Student: My antibody Fv covers a charged helix and the neighbouring strands of small ribosomal subunit protein bS6 from Candidatus Desantisbacteria.

Target: MLRNYECVLVLDVVATDEEKEGIIQKIKEMLIQNQGEIEKVEEWGKRALAYSIKKKNEGNYLWLALKGNPELVKDMESYLKLNERILRHLILTRKVPAKIKIQKVKPKEMSANEQR

Starting Fv, with each chain numbered sequentially: VH: QVQLVESGGGVVQPGRSLRLSCAASGFTFRVIDMHWVRQAPGKGLEWVALISYNSNNIYYADSVKGRFTISRDNSKNTVYLQVNTLRAEDTALYYCARGNPFVSSGDRGSLDYWGQGTLVTVSS VL: QSVLTQPPSVSAAPGQMVTISCSGSSSNIGSNGVSWYQHLPGTAPKLLIYDNSKRRSGIPDRFSGSKSGTSVTLGITGLQTGDEADYYCGTWDSSSDTAVFGGGTKLTVL

Predicted structure:
Amino acid sequence: MLRNYECVLVLDVVATDEEKEGIIQKIKEMLIQNQGEIEKVEEWGKRALAYSIKKKNEGNYLWLALKGNPELVKDMESYLKLNERILRHLILTRKVPAKIKIQKVKPKEMSANEQR
Amino acid sequence: QVQLVESGGGVVQPGRSLRLSCAASGFTFRVIDMHWVRQAPGKGLEWVALISYNSNNIYYADSVKGRFTISRDNSKNTVYLQVNTLRAEDTALYYCARGNPFVSSGDRGSLDYWGQGTLVTVSS
Amino acid sequence: QSVLTQPPSVSAAPGQMVTISCSGSSSNIGSNGVSWYQHLPGTAPKLLIYDNSKRRSGIPDRFSGSKSGTSVTLGITGLQTGDEADYYCGTWDSSSDTAVFGGGTKLTVL
């Protein structure tokens, strides 16, 4: 059973273009394994963080609308937690189709308990 | 580093066939859509064909439908273009190009890396 | 006849600004992200802008893109002689299930 997700990634601003592309390609590998796809990619750009994360005060934001089976979340969580260039991530289920859910996730809601 | 290296071009007579190849390296080929684009002498860019990463979605320009076949071998990191029943108007530099990984599956027209091309000349 | 319409040429002096337009329809520019390519003589085409306005990594911010309805515009400020090239817009056309390019615009820097 395929479900709709959105994912916000806060990348270290020092991440190279090669590193950022590698993250996207790895997510695509997990999507293939979980019968999924990327429905939309939005680059929100560099933003100041409401709270310091790993001693950083800014990050590059990337938003993804995804479709996949429920195992996708487990695979993504495992990868995203281990990638040193990803300061924070948030994966949410969506109840509406990706094409009509275009809302920005506020940064402070993502970092409430992920310090340290 | 992403590299795309085309080969298989040459001079052929009308009605003959060629097989073009594009060897890819520096990226995870099996998750990336691949394209062929051509440019005839003195003309602009003309998109030719697209094959999705898993070969399930294949599209052609009207000018080549029924004569050209795109395929890929993910174990060899290679995309192919079989060009059959060649005509004079198929004379062009044929580029291999990579689908942009930063766009959605619905934005198939973005090509972020291109090879240097292989020349096909159809002359009688 | 290109599906997407571009002016055949534009020119401006070094240091000046130029814009290049690209017009299409609801089935292409109106529905899908647009890319801009620079094609210098003797080289492969180079992606500058994708998804209407996003610069590819390494492209200077003097290159910009925008969309209005079924038209897009590439802007180039601070023109340099090295910018002299052919410029193409490209996108997906959902009605024909093909990628399409504009006819190209030759930029001359005088």
């Amino acid at each position: 059973m395929l479900r709709n997700y959105e994912c916000v990634l806060v990348l270290d601003v020092v991440a190279t273009d090669e590193e950022k592309e590698g993250i996207i390609q790895k997510i695509k590998e997990m999507l293939i394994q979980n019968q999924g796809e990327i429905e939309k990619v939005e680059e929100w750009g560099k933003r100041a963080l409401a709270y310091s994360i790993k001693k950083k005060n800014e990050g590059n934001y990337l938003w993804l609308a995804l479709k996949g089976n429920p195992e996708l979340v487990k695979d993504m969580e495992s990868y995203l937690k281990l990638n040193e260039r990803i300061l924070r991530h948030l994966i949410l289920t969506r109840k509406v189709p990706a094409k009509i859910k275009i809302q920005k996730v506020k940064p402070k809601e993502m970092s409430a308990n992920e310090q340290r | 580093q992403v590299q795309l290296v085309e080969s298989g071009g040459g001079v052929v007579q009308p009605g003959r066939s060629l097989r073009l190849s594009c060897a890819a390296s520096g990226f995870t080929f099996r998750v990336i859509d691949m394209h062929w684009v051509r440019q005839a002498p003195g003309k602009g860019l003309e998109w030719v064909a697209l094959i999705s990463y898993n070969s399930n979605n294949i599209y052609y320009a009207d000018s080549v439908k029924g004569r050209f076949t795109i395929s890929r071998d993910n174990s060899k990191n290679t995309v192919y273009l079989q060009v059959n029943t060649l005509r004079a108007e198929d004379t062009a530099l044929y580029y291999c190009a990579r689908g942009n990984p930063f766009v959605s599956s619905g934005d198939r027209g973005s090509l972020d890396y291109w090879g240097q091309g292989t020349l096909v000349t159809v002359s009688s | 006849q290109s599906v997407l319409t571009q002016p055949p040429s534009v020119s401006a002096a070094p240091g000046q600004m130029v814009t290049i337009s690209c017009s299409g329809s609801s089935s292409n520019i109106g529905s899908n992200g647009v890319s801009w390519y620079q094609h210098l003589p003797g080289t492969a085409p180079k992606l500058l802008i994708y998804d209407n306005s996003k610069r590819r990594s390494g492209i200077p911010d003097r290159f910009s893109g925008s969309k209005s309805g079924t038209s897009v515009t590439l802007g180039i400020t601070g023109l340099q002689t090295g910018d002299e090239a052919d410029y193409y817009c490209g996108t997906w056309d959902s009605s024909s299930d093909t990628a399409v390019f504009g006819g190209g615009t030759k930029l001359t820097v005088l």

Tutor: The structures and outcomes we discuss are computed, so real binding may differ. Let's label binder residues heavy-chain or light-chain, leave target residues unlabelled, and compare each mutant with the running best, initially your starting Fv.

Student: Heavy-chain F102 rests against K20, E21 and I24, and light-chain Y50 hydrogen-bonds to E43. What's the predicted binding outcome of heavy-chain F102Y/light-chain Y50F?

Tutor: A large reduction, with no reliable placement on the target. Removing the hydroxyl that bonds to E43 may contribute, though the mutations aren't separated.

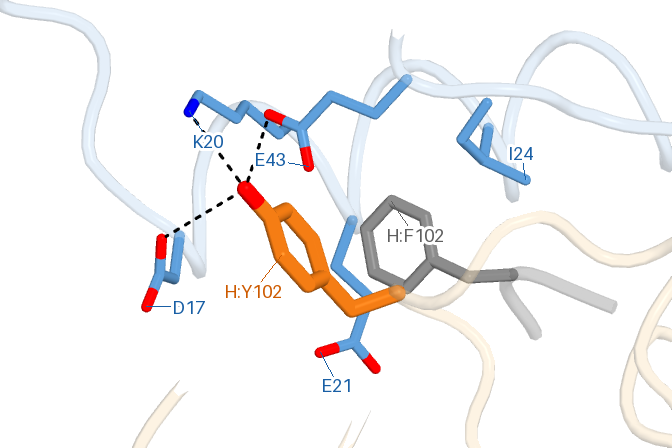
Heavy-chain F102Y near K20, E21 and I24, with the old side chain gray, the new orange and target residues blue. Here and below, any dashes link polar atoms that lie close in one sampled model; the description keeps to bonds found in a majority of the models.

Student: Heavy-chain R30 forms a salt bridge with E29, and light-chain K54 grazes V41, E42 and E43. Suppose heavy-chain R30I/light-chain K54I were present. Would predicted binding be poorer?

Tutor: Yes, poorer, and the docking becomes uncertain. Both mutations remove positive charges beside glutamates, probably sacrificing attraction.

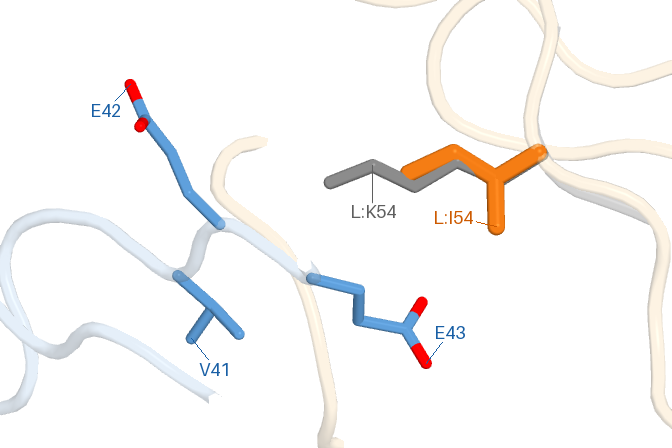
Light-chain K54I near V41, E42 and E43, overlaid on the earlier pose.

Student: Heavy-chain V31 sits against Q25, K28, E29 and I32, and heavy-chain Y53 also meets I32. Tell me what heavy-chain V31D/Y53W does to predicted affinity.

Tutor: Lowers it sharply, leaving no dependable pose. Aspartate may be repelled by E29, and tryptophan may crowd I32.

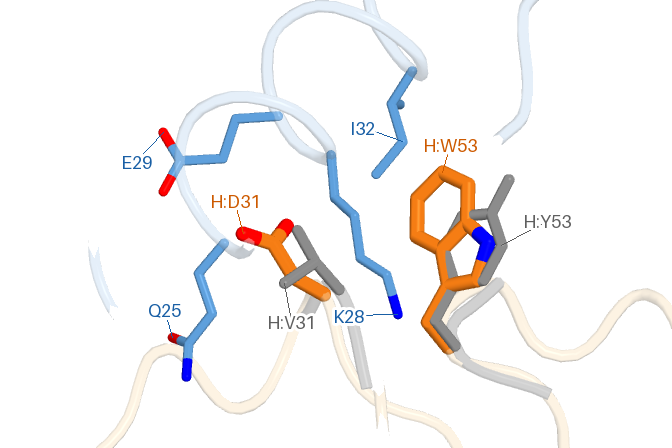
Heavy-chain V31D/Y53W near K28, E29 and I32, overlaid on the earlier pose.

Student: What's the expected outcome of heavy-chain T28H/Y53M/F102W/S105Y? The threonine bonds to Q25 and touches E29, the tyrosine meets I32, the phenylalanine covers K20, E21 and I24, and the serine skims E37 and I38.

Tutor: A large reduction, without a convincing complex. Three positions grow, so crowding is plausible, but no culprit stands out.

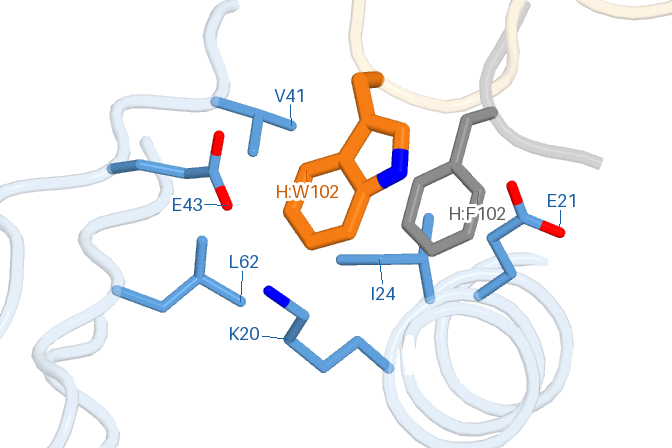
Heavy-chain F102W near K20, E21 and I24.

Student: Heavy-chain F102 has those same partners, while heavy-chain V103 only brushes V41. Would heavy-chain F102M/V103Y make a poorer predicted binder?

Tutor: No, about as good as before, so the running best stays. The pose shifts: methionine contacts E21, I24, E43 and L62, and tyrosine grazes K28. Heavy-chain S104 gains a bond to E39's backbone, while heavy-chain T28 loses one to Q25. Gains and losses seem to cancel.

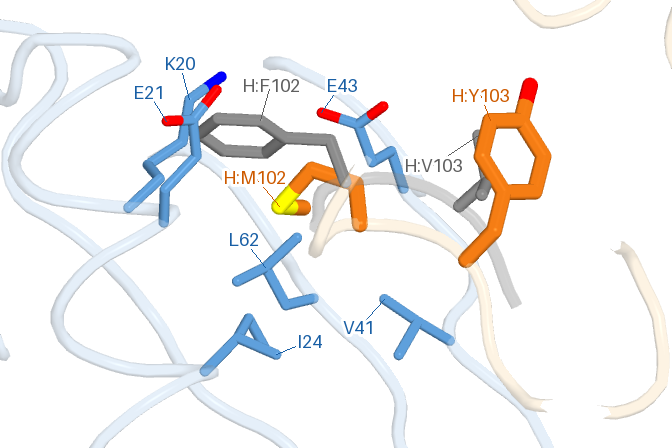
Heavy-chain F102M/V103Y near I24, E43 and L62, with the old binder overlaid on the new pose.

Student: Heavy-chain P101 touches E21, and light-chain S57 hydrogen-bonds to D17. Tell me what heavy-chain P101E/light-chain S57P does to modelled affinity.

Tutor: Lowers it greatly, and no clear pose emerges. Glutamate would face the like-charged E21, and proline cannot donate a hydrogen bond to D17.

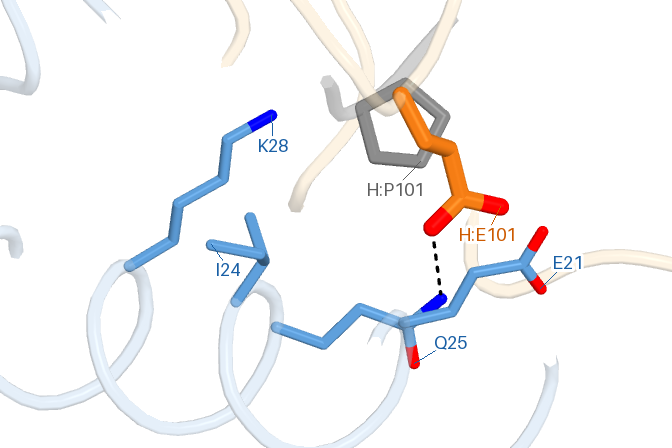
Heavy-chain P101E near E21 and I24.

Student: Heavy-chain I32 has no steady contact, and heavy-chain P101 leans on E21. What's the predicted outcome of heavy-chain I32F/P101V?

Tutor: An improvement, making this the running best. Phenylalanine reaches Q25, valine meets I24, and heavy-chain V31 gains a backbone hydrogen bond to K28, though it leaves the target's I32. Better nonpolar coverage of the helix probably helps.

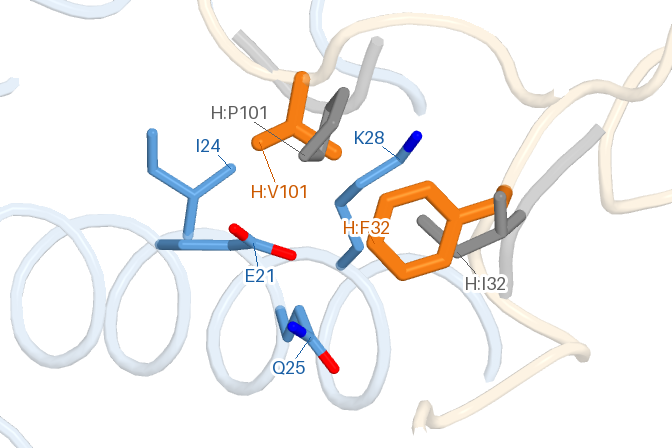
Heavy-chain I32F/P101V near I24 and Q25.

Student: Heavy-chain T28 hydrogen-bonds to Q25, which heavy-chain F32 now covers. With heavy-chain T28F/F32Y, would predicted binding be poorer?

Tutor: Yes, poorer. Tyrosine bonds to E21 and Q25, and phenylalanine touches E29, but heavy-chain R30 loses its salt bridge to E29, and light-chain D51 approaches the like-charged E43. The added bulk may displace the loop, costing more than the new bonds return.

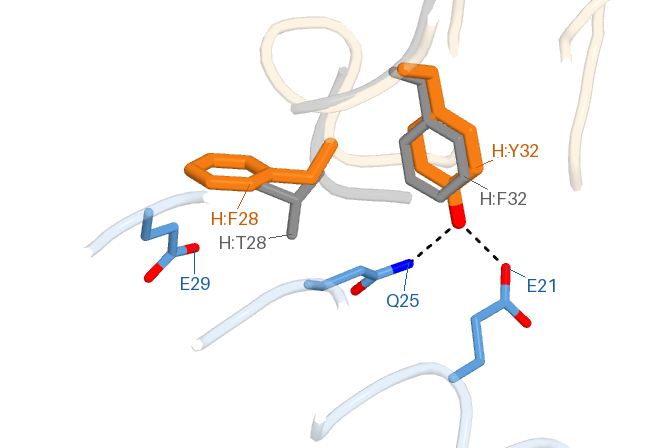
Heavy-chain T28F/F32Y near E21, Q25 and E29.

Student: Heavy-chain V31 nestles among Q25, K28 and E29, while heavy-chain S104 skims E39, K40 and V41. Tell me what heavy-chain V31I/S104D does to computed affinity.

Tutor: Lowers it steeply, with no trustworthy docking. Even one extra carbon may be too much against the helix, or aspartate may be repelled by E39.

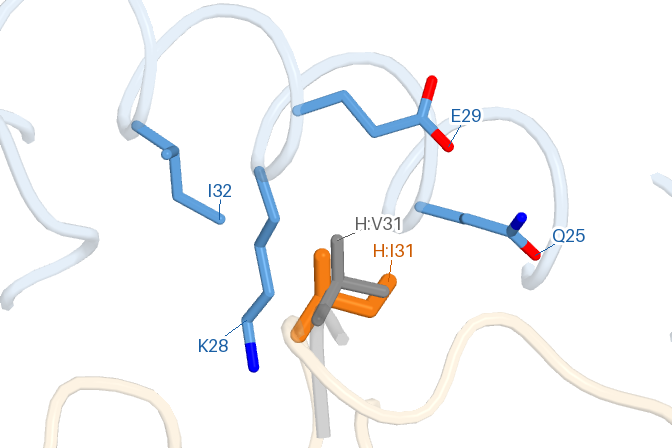
Heavy-chain V31I near Q25, K28 and E29.

Student: Heavy-chain R98 pairs with E21, and heavy-chain S104 lies lightly against that same strand. What's the expected outcome of heavy-chain R98L/S104R?

Tutor: A large reduction, and the placement is unresolved. Leucine cannot keep the salt bridge, which may have offset the nearby negative charge of heavy-chain D112. Arginine could also be too large beside the strand.

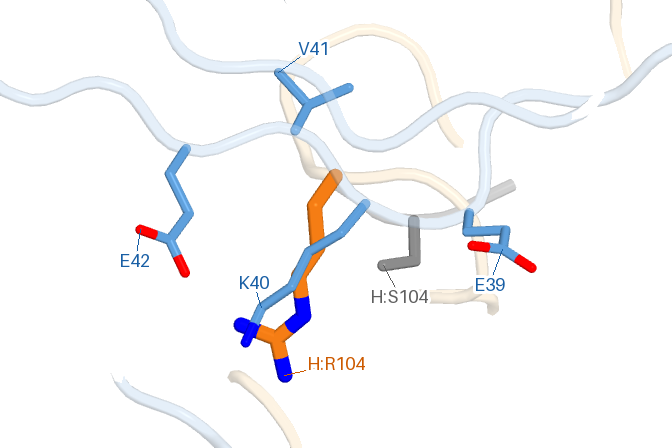
Heavy-chain S104R near E39, K40 and V41, overlaid on the earlier pose.

Student: Suppose heavy-chain R30K/V31D/Y53G/S104A were present. The arginine pairs with E29, the valine contacts Q25, K28 and E29, the tyrosine touches K28, I32 and G36's backbone, and the serine skims the strand. Would predicted binding suffer?

Tutor: Yes, severely, with no credible pose. Lysine preserves the charge, but aspartate again faces E29, and glycine has no side chain to cover I32.

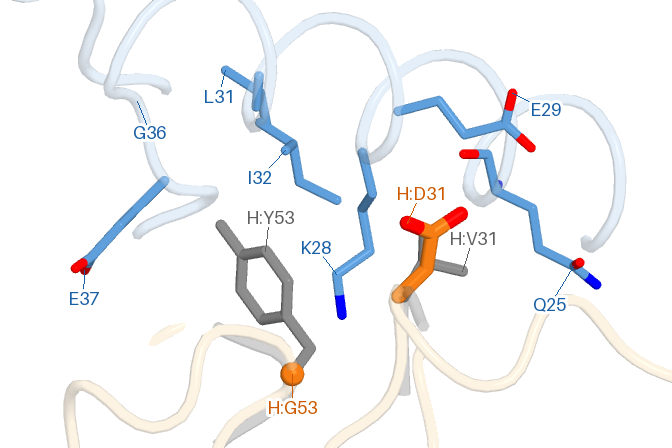
Heavy-chain V31D/Y53G near E29, I32 and G36, overlaid on the earlier pose.

Student: Heavy-chain V31 still meets Q25, K28 and E29, and light-chain S57 touches D17. Tell me what heavy-chain V31Y/light-chain S57H does to predicted affinity.

Tutor: Lowers it greatly, and the complex is ill-defined. Both replace small side chains with rings, so a shortage of room is a reasonable guess.

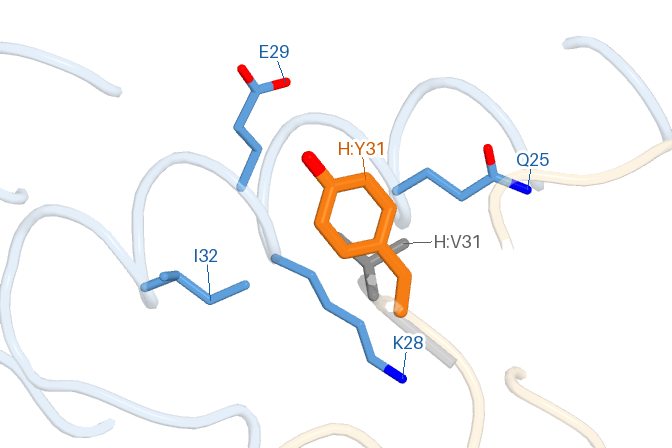
Heavy-chain V31Y near Q25, K28 and E29.

Student: Heavy-chain V101 rests on I24, and light-chain S57 on D17. What's the modelled outcome of heavy-chain V101I/light-chain S57A?

Tutor: No meaningful shift, so neither is kept. Isoleucine spreads across E21, I24, Q25 and K28, and alanine still touches D17, suggesting that the serine hydroxyl is dispensable. Light-chain K54 loses a salt bridge to E43, perhaps cancelling the extra packing.

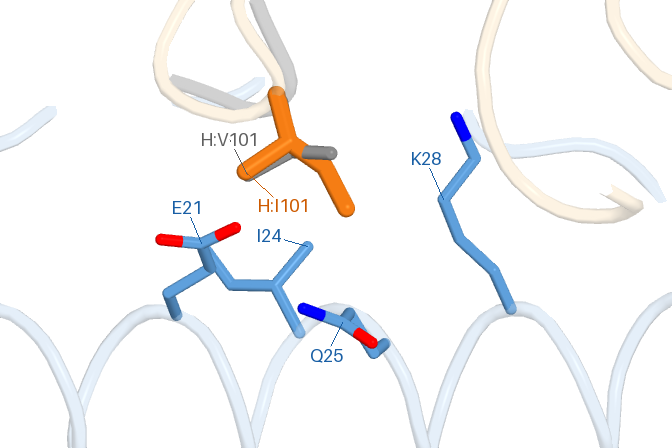
Heavy-chain V101I near E21, I24, Q25 and K28.

Student: Would heavy-chain V31D/F32I/R98N/S104D make a poorer predicted binder? The valine and phenylalanine lie on the helix around Q25, the arginine pairs with E21, and the serine grazes E39 through V41.

Tutor: Yes, far poorer, with no settled pose. Adding acids and removing an arginine probably makes the binder too negative for this glutamate-rich surface.

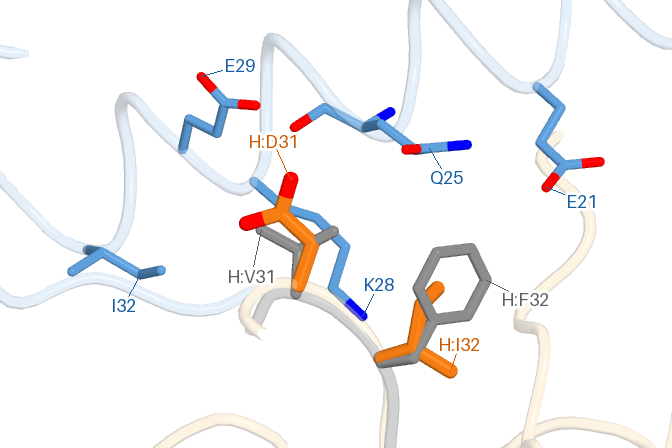
Heavy-chain V31D/F32I near Q25 and E29, overlaid on the earlier pose.

Student: Heavy-chain T28 bonds to Q25, and heavy-chain F102 contacts K20, E21, I24 and E43. Tell me what heavy-chain T28I/F102Y does to expected affinity.

Tutor: Raises it, and both join the running best. The pose shifts, with isoleucine lying against Q25 and E29 and bonding to Q25 through its backbone, perhaps a better fit than threonine. Tyrosine touches E21 and E43, and heavy-chain V31 regains I32. Heavy-chain F102Y also appears in the first mutant, so that drop may reflect light-chain Y50F or the different background.

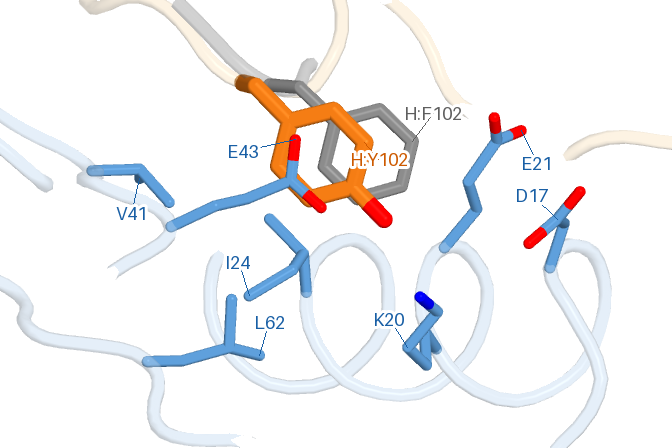
Heavy-chain F102Y near E21 and E43.

Student: Heavy-chain Y53 touches I32, while heavy-chain G106 has no lasting contact. What's the predicted outcome of heavy-chain Y53H/G106K?

Tutor: An improvement, and both are carried forward. Histidine keeps the I32 contact, lysine just reaches E37, and heavy-chain Y102 leaves E43. These contacts explain little, though positive charge near E37 may help.

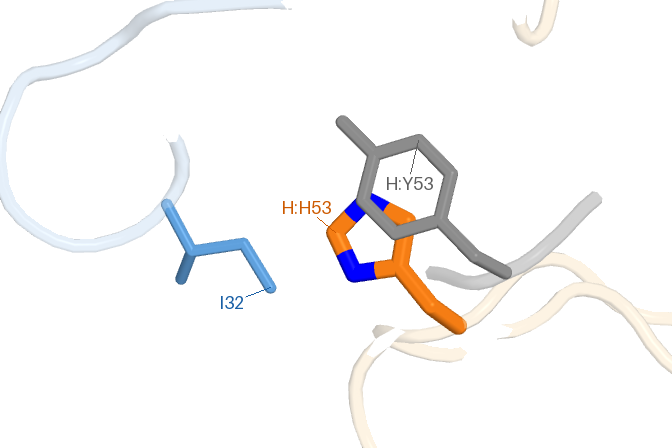
Heavy-chain Y53H beside I32.

Student: Suppose heavy-chain N56G/N57K/G99N/Y102K were present. Only the tyrosine has steady contacts, with E21 and V41. Would predicted binding be poorer?

Tutor: No, better, so this becomes the running best. Heavy-chain K102 forms salt bridges with D17 and E43, despite the nearby K20, and heavy-chain S105 gains bonds to I38's backbone. The other three mutated residues remain off the target. Charge pairing is the likeliest explanation, but indirect effects of those three cannot be excluded.

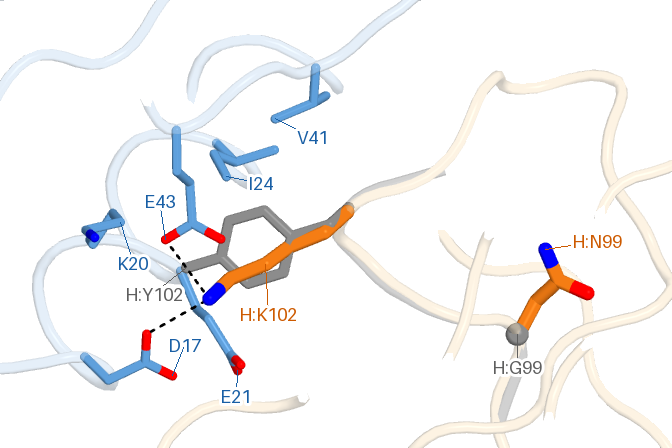
Heavy-chain Y102K/G99N, with D17, K20 and E43 among the target residues drawn.

Student: Which design comes out best overall?

Tutor: That last mutant, which has a confidently modelled interface and is predicted to bind far better than the start: VH: QVQLVESGGGVVQPGRSLRLSCAASGFIFRVFDMHWVRQAPGKGLEWVALISHNSGKIYYADSVKGRFTISRDNSKNTVYLQVNTLRAEDTALYYCARNNVKVSSKDRGSLDYWGQGTLVTVSS VL: QSVLTQPPSVSAAPGQMVTISCSGSSSNIGSNGVSWYQHLPGTAPKLLIYDNSKRRSGIPDRFSGSKSGTSVTLGITGLQTGDEADYYCGTWDSSSDTAVFGGGTKLTVL

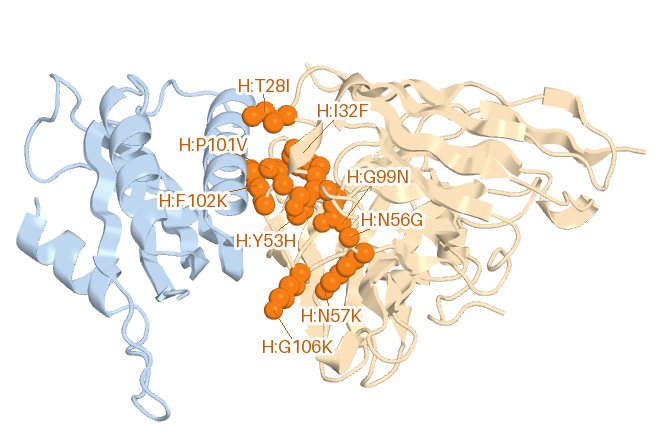
The whole final complex, with the target pale blue, the binder pale orange and side chains differing from the start as orange spheres.

Student: So what does this target want from a binder?

Tutor: The predictions favor a nonpolar patch on the helix, surrounded by positive charges. Heavy-chain I28, V31, F32, H53 and V101 cover the stretch from E21 to I32. Heavy-chain R30 pairs with E29, R98 with E21, K102 with D17 and E43, and K106 with E37, while light-chain K54 pairs with E42. Along the strands, small polar heavy-chain S104 and S105 bond to I38's backbone, and the light-chain Y50 hydroxyl meets E43.

They disfavor acids at heavy-chain positions 31, 101 and 104, anything larger than valine at heavy-chain 31, and removing the arginines' charges or that tyrosine hydroxyl. Every mutant combines mutations, so these preferences are inferred from patterns across them.